The target is the molybdopterin synthase sulfur carrier subunit from Cellulomonas.

Target sequence: MTTTPSHTTGTPPVTAADVPVTTVRYFAAAAEAAGVDTEQVPVPVGATVGTLLDALAARHGTALQDVAARCALLVDGVLHRNRDEPLGTPSRVDVLPPFAGG

Starting minibinder sequence: NPLGLREFIELFAPNVRATARVPTIANIDRRAAEMFRLFDRAKATASPRDLETIRFLEAWYRDFARHLKAQQ

All structures and outcomes here are computed predictions, not experimental measurements.

## Step 1

Up, down, or flat: predicted binding after A13F and T53N?

Far down, so the starting design remains the incumbent. On the binder's first helix, Phe13 keeps alanine's contact with target Phe27 and adds a backbone hydrogen bond to target Arg25. On the third helix, Asn53 rests against target Leu79, which threonine only grazed. The binder shifts, perhaps to fit the bulky ring, and its Arg17 loses a hydrogen bond to target Thr38.

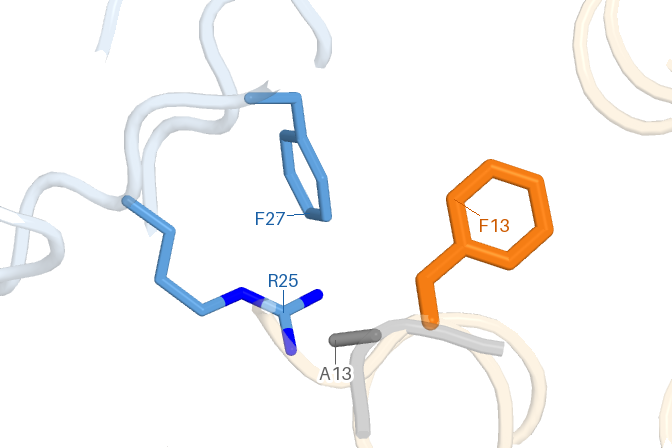
A13F, with the old side chain gray, the new one orange, and target Arg25 and Phe27 blue. Dashes in these pictures mark polar contacts in a single prediction; the text goes by what most predictions agree on, which may be fewer bonds.

## Step 2

What happens to binding in the E10L, F56Y variant?

It likely falls sharply. Glu10, on the binder's first helix, forms salt bridges with target Arg25 and Arg92, which uncharged leucine cannot replace. Tyr56, on the third helix, keeps phenylalanine's packing on target Ala72 and Leu79 and adds Arg81, so the lost charge pairing seems the likelier cause.

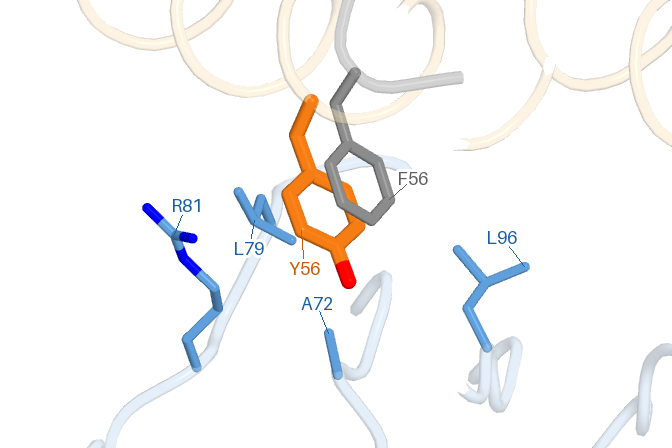
F56Y beside target Ala72, Leu79, Arg81 and Leu96.

## Step 3

Is the F56L, F64D variant an improvement over the incumbent?

No, it is predicted to be much worse. Leu56 gives up target Ala72 and scarcely reaches Leu79. On the binder's third helix, Asp64 meets target Pro98 and Phe99 and hydrogen-bonds to the latter's backbone, but puts a charge where a ring lay against Phe99. The binder moves, breaking its Glu10 salt bridge with target Arg92.

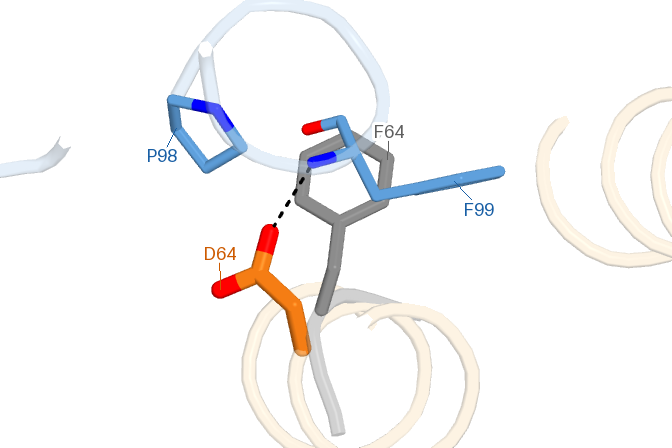
F64D near target Pro98 and Phe99, with the old binder overlaid on the new pose.

## Step 4

What is the likely effect of L5F with F64V?

Likely a large loss in binding. Position 5, on the binder's first helix, only brushes target Gly77 with either side chain. Val64 still touches target Phe99, but probably covers it less well than phenylalanine. Binder Arg17 also stops packing on target Asp37 and lies near the like charge of Arg25.

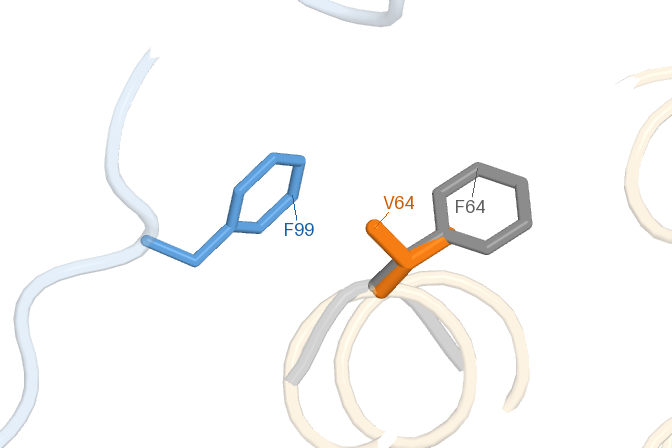
F64V beside target Phe99.

## Step 5

Does predicted binding go up, go down or stay flat after T53H and D63M?

Far down, with no reliable bound structure. In the incumbent, Thr53 skims target Leu74, Gly77 and Leu79, while Asp63, on the same helix, lies against target Phe99. Both replacements are larger and may fit poorly, though there are no new contacts to confirm this.

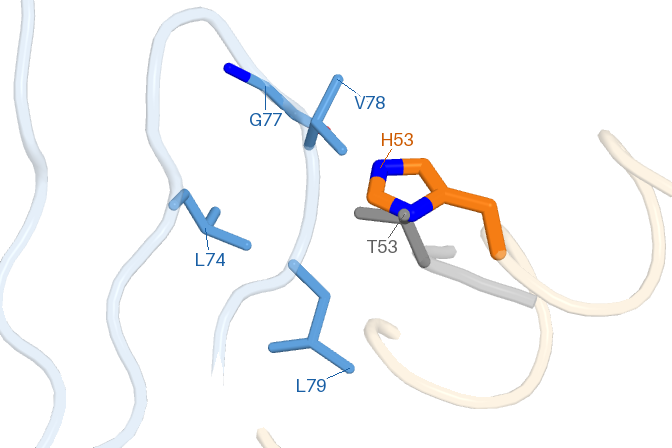
T53H overlaid on the incumbent's pose, near target Leu74, Gly77, Val78 and Leu79.

## Step 6

What happens to binding with F56I and W60I?

It likely drops steeply, and the binder's placement becomes uncertain. Trp60, on its third helix, had packed against target Phe27, Leu96 and Phe99 and hydrogen-bonded to the Pro97 backbone. Isoleucine has neither the broad ring nor its hydrogen-bond donor, and replacing binder Phe56 removes another aromatic surface.

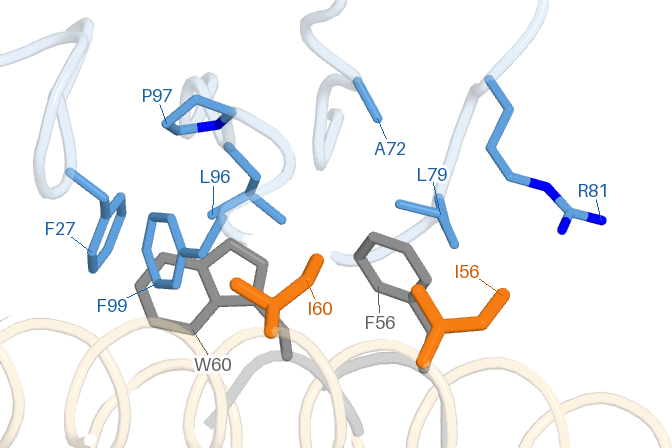
W60I and F56I among target Phe27, Ala72, Leu79, Leu96, Pro97 and Phe99.

## Step 7

Does the I9E, W60Y variant improve on the incumbent?

No, it is a large predicted setback, with no dependable pose. Ile9, on the binder's first helix, lightly touches target Arg25, Leu74, Gly77 and Asp94, and that aspartate might repel a glutamate. Tyr60 stays aromatic but may not reproduce tryptophan's reach or hydrogen-bond geometry.

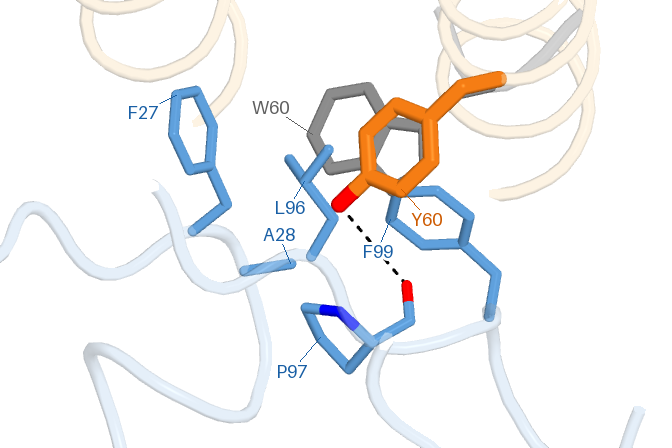
W60Y beside target Phe27, Leu96, Pro97 and Phe99.

## Step 8

What is the likely effect of I9F with F56I?

Likely a heavy loss in binding, and no clear docking emerges. The binder gives up the ring that lay on target Ala72 and Leu79. A new ring at position 9, where contact was marginal, apparently fails to compensate and may itself crowd the site.

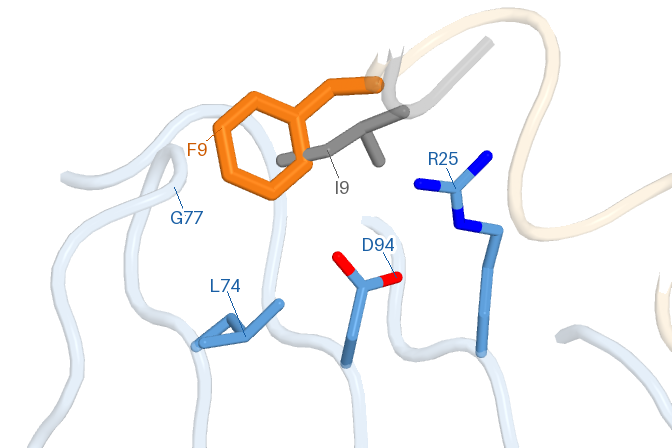
I9F overlaid on the incumbent's pose, near target Arg25, Leu74, Gly77 and Asp94.

## Step 9

Up, down, or flat: predicted binding after I9E and F56D?

Far down, leaving the complex poorly defined. Both substitutions turn hydrophobic binder residues into acids. Taking phenylalanine's place against target Ala72 and Leu79 would probably strip water from Asp56, a costly change for a charged group.

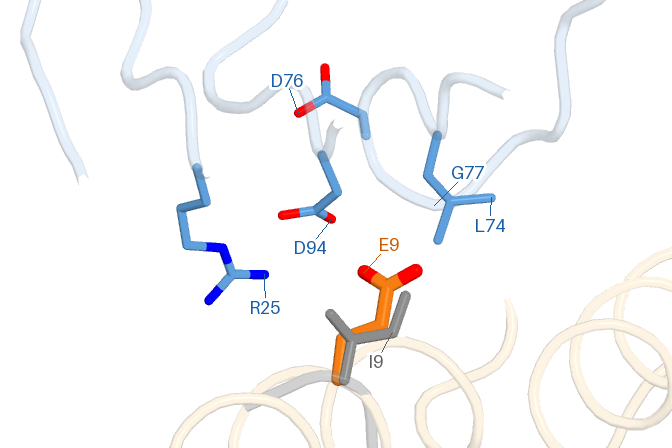
I9E overlaid on the incumbent's pose, near target Arg25, Leu74, Asp76 and Asp94.

## Step 10

What happens to binding in the T53Y, H67Y variant?

It likely weakens greatly, and no trustworthy pose results. Tyrosine adds bulk both where binder Thr53 skimmed the target and where His67, late in the third helix, lay against target Phe99. Crowding is plausible, but cannot be assigned to either position.

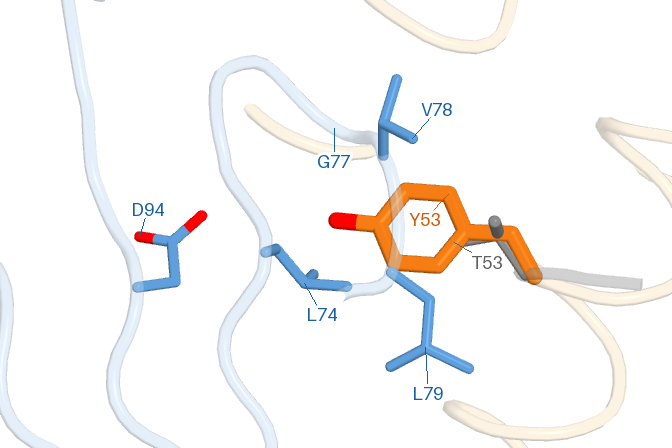
T53Y overlaid on the incumbent's pose, near target Leu74, Gly77, Val78 and Leu79.

## Step 11

Is the V16Y, H67Y variant an improvement over the incumbent?

No, it is predicted to be worse, though less severely than the preceding variants. Tyr16, on the binder's first helix, keeps valine's contact with target Phe27 and hydrogen-bonds to the Ala28 backbone. Binder Tyr67 still meets target Phe99. However, binder Arg17 loses its hydrogen bonds to target Thr38 and the Asp37 backbone, which may outweigh the gain.

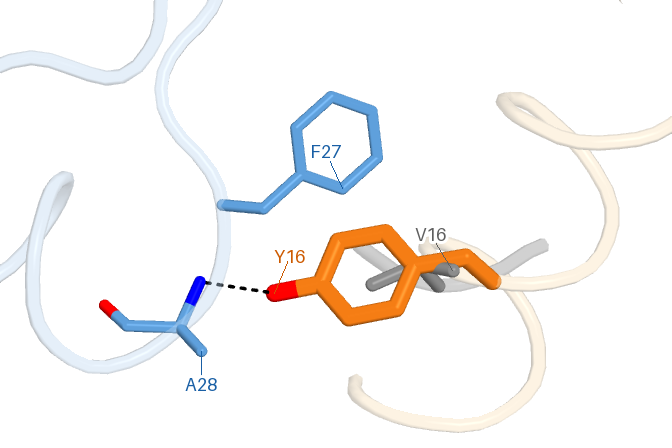
V16Y beside target Phe27 and Ala28.

## Step 12

What is the likely effect of F56P with F64D?

Likely a large loss in binding. Pro56 hardly reaches target Leu79, and proline tends to disrupt helices. Asp64 hydrogen-bonds to the target backbone at Phe99 and Ala100, but the binder repositions. Despite new packing elsewhere, its Glu10 loses the bridge to target Arg92 and its Val16 leaves target Phe27.

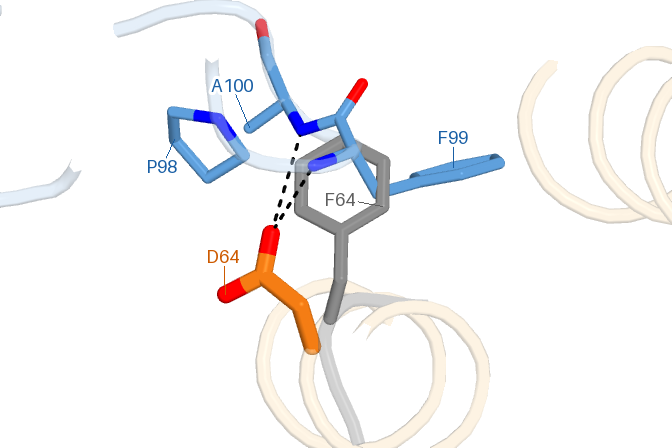
F64D near target Pro98, Phe99 and Ala100, with the old binder overlaid on the new pose.

## Step 13

Is predicted binding up, down, or flat after V16W and L57Q?

Far down, without a convincing bound arrangement. Binder Val16 had rested on target Phe27, and Leu57, on the third helix, on target Leu74. Tryptophan may be too large for the first site, or glutamine too polar for the second.

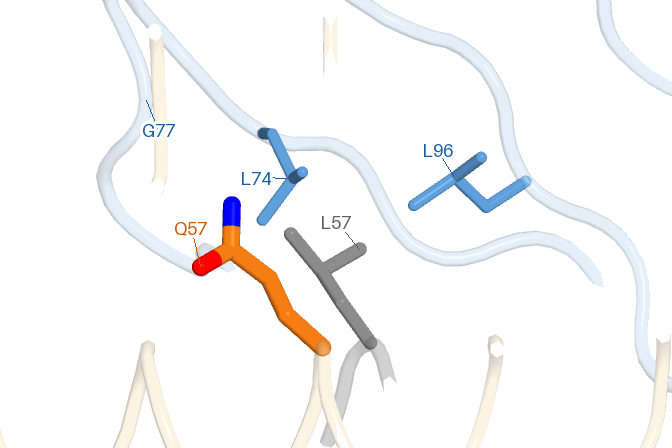
L57Q beside target Leu74, Gly77 and Leu96.

## Step 14

What happens to binding with T19S and F64G?

It likely falls a long way. Position 19, on the binder's first helix, makes no lasting target contact before or after, so suspicion falls on Gly64. Lacking a side chain, it nearly loses target Phe99 and may loosen the helix. Neighboring binder Asp63 stops packing on that ring too.

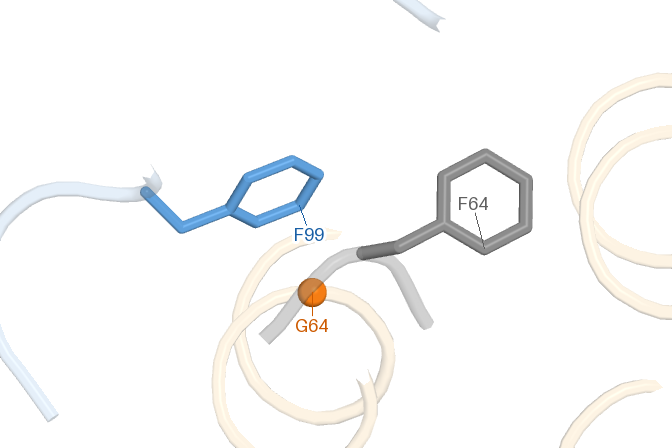
F64G beside target Phe99.

## Step 15

Does the I9W, W60M variant improve on the incumbent?

No, it is predicted to be far worse, and its pose is unresolved. Met60 is hydrophobic but cannot supply tryptophan's flat face or side-chain hydrogen bond to target Pro97. Putting tryptophan at the binder's lightly engaged position 9 brings no rescue.

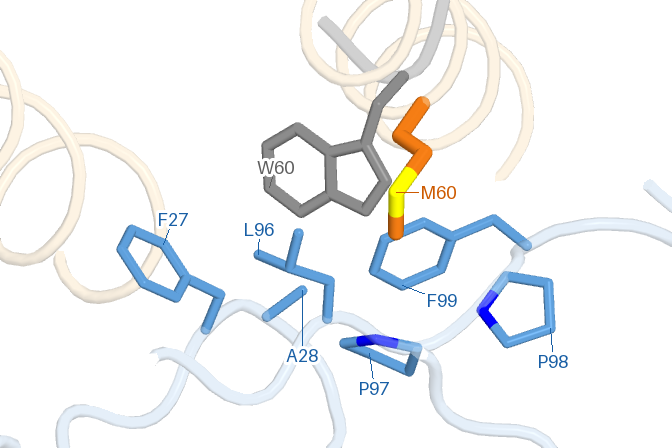
W60M among target Phe27, Leu96, Pro97 and Phe99.

## Step 16

What is the likely effect of L5K with W60K?

Likely a severe loss in binding, with no settled placement, so the starting design is still the incumbent. Binder Leu5 only grazed target Gly77. The likelier problem is Lys60, which would bring a charge into the hydrophobic patch of target Phe27, Leu96 and Phe99.

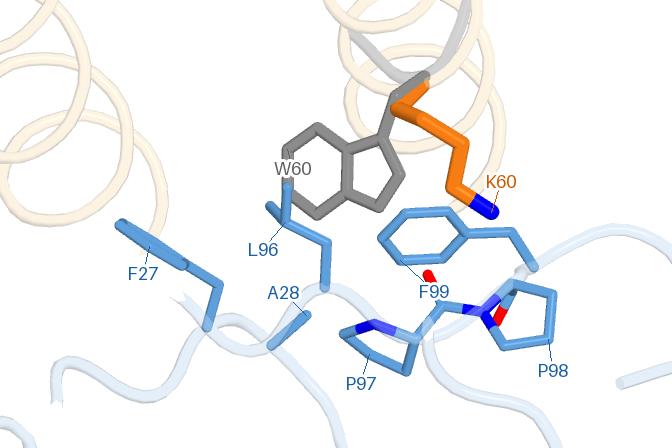
W60K overlaid on the incumbent's pose, near target Phe27, Leu96, Pro97 and Phe99.

## Step 17

Up, down, or flat: predicted binding after N15S and R49Q?

Up, and both substitutions pass into the new incumbent. Gln49, on the binder's third helix, packs against target Val78, which arginine only brushed; a shorter, neutral side chain may suit that nonpolar neighbor. Position 15, on the first helix, has no stable target contact either way. Nearby, binder Phe12 gains target Phe27 and Leu96, and binder Ala13 gains target Arg25, although the Arg17 hydrogen bond to target Thr38 disappears. Neither substitution can be credited alone.

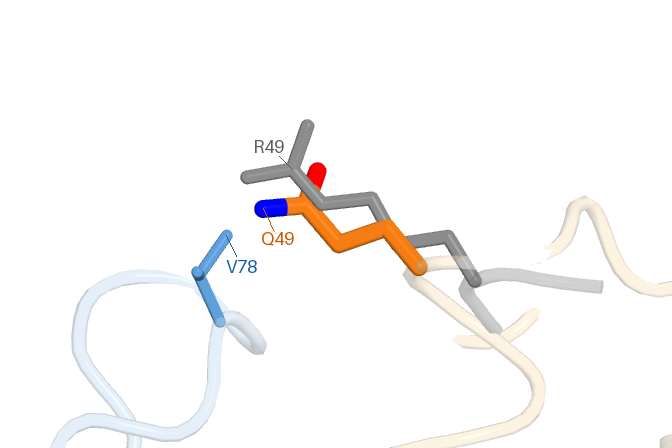
R49Q beside target Val78.

## Step 18

What happens to binding when F12Y and F56V are added?

It likely drops sharply, with no credible pose, and neither is kept. Tyr12 adds a hydroxyl where binder Phe12 met nonpolar target Phe27 and Leu96. Val56 is probably too short to span target Ala72, Leu79 and Leu96 as the incumbent's ring does.

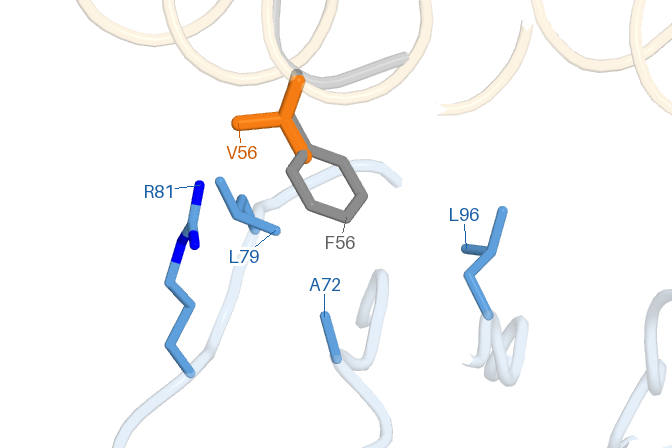
F56V overlaid on the incumbent's pose, near target Ala72, Leu79, Arg81 and Leu96.

## Step 19

Is the A13V, L57M variant an improvement over the incumbent?

Yes, it is a predicted improvement, and both substitutions are kept. Val13 retains alanine's contacts with target Arg25 and Phe27, perhaps filling the space more snugly. Met57 keeps target Leu74 but gives up Leu96. Binder Arg17 regains its hydrogen bond to target Thr38, while binder Phe12 and Thr53 lose packing. These mixed changes do not clearly explain the gain.

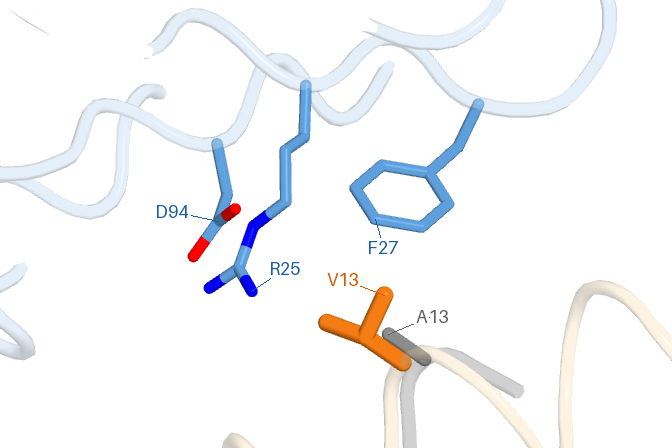
A13V beside target Arg25, Phe27 and Asp94.

## What this target wants

The best design carries N15S, R49Q, A13V and L57M. It has a confidently modelled interface and is predicted to be far better than the start.

Final sequence: NPLGLREFIELFVPSVRATARVPTIANIDRRAAEMFRLFDRAKATASPQDLETIRFMEAWYRDFARHLKAQQ

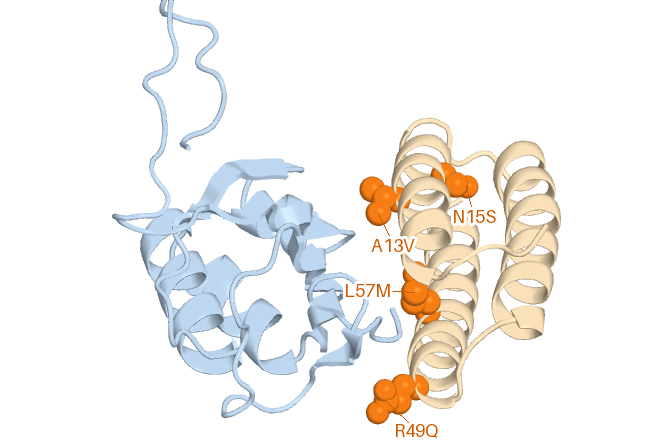
The final complex, with the target pale blue, the binder pale orange, and side chains that differ from the start as orange spheres.

The predictions favor an aromatic face on the binder's third helix. Trp60 spans target Phe27, Leu96 and Phe99 and hydrogen-bonds to the Pro97 backbone, while binder Phe56 covers target Ala72, Leu79, Arg81 and Leu96. Binder Phe64 joins Asp63 and His67 around target Phe99, and hydrophobic Met57 meets target Leu74.

On the first helix, they favor an acid at position 10 for target Arg25 and Arg92, a small nonpolar residue at 13 against target Phe27, and arginine at 17 to hydrogen-bond with target Thr38 and the backbone of Tyr26 and Asp37.

They disfavor replacing binder Phe56, Trp60 or Phe64, removing the Glu10 charge, and putting charges against hydrophobic patches. New hydrogen bonds do not rescue variants that lose established ones. Because every step pairs substitutions, these preferences for individual positions remain inferences.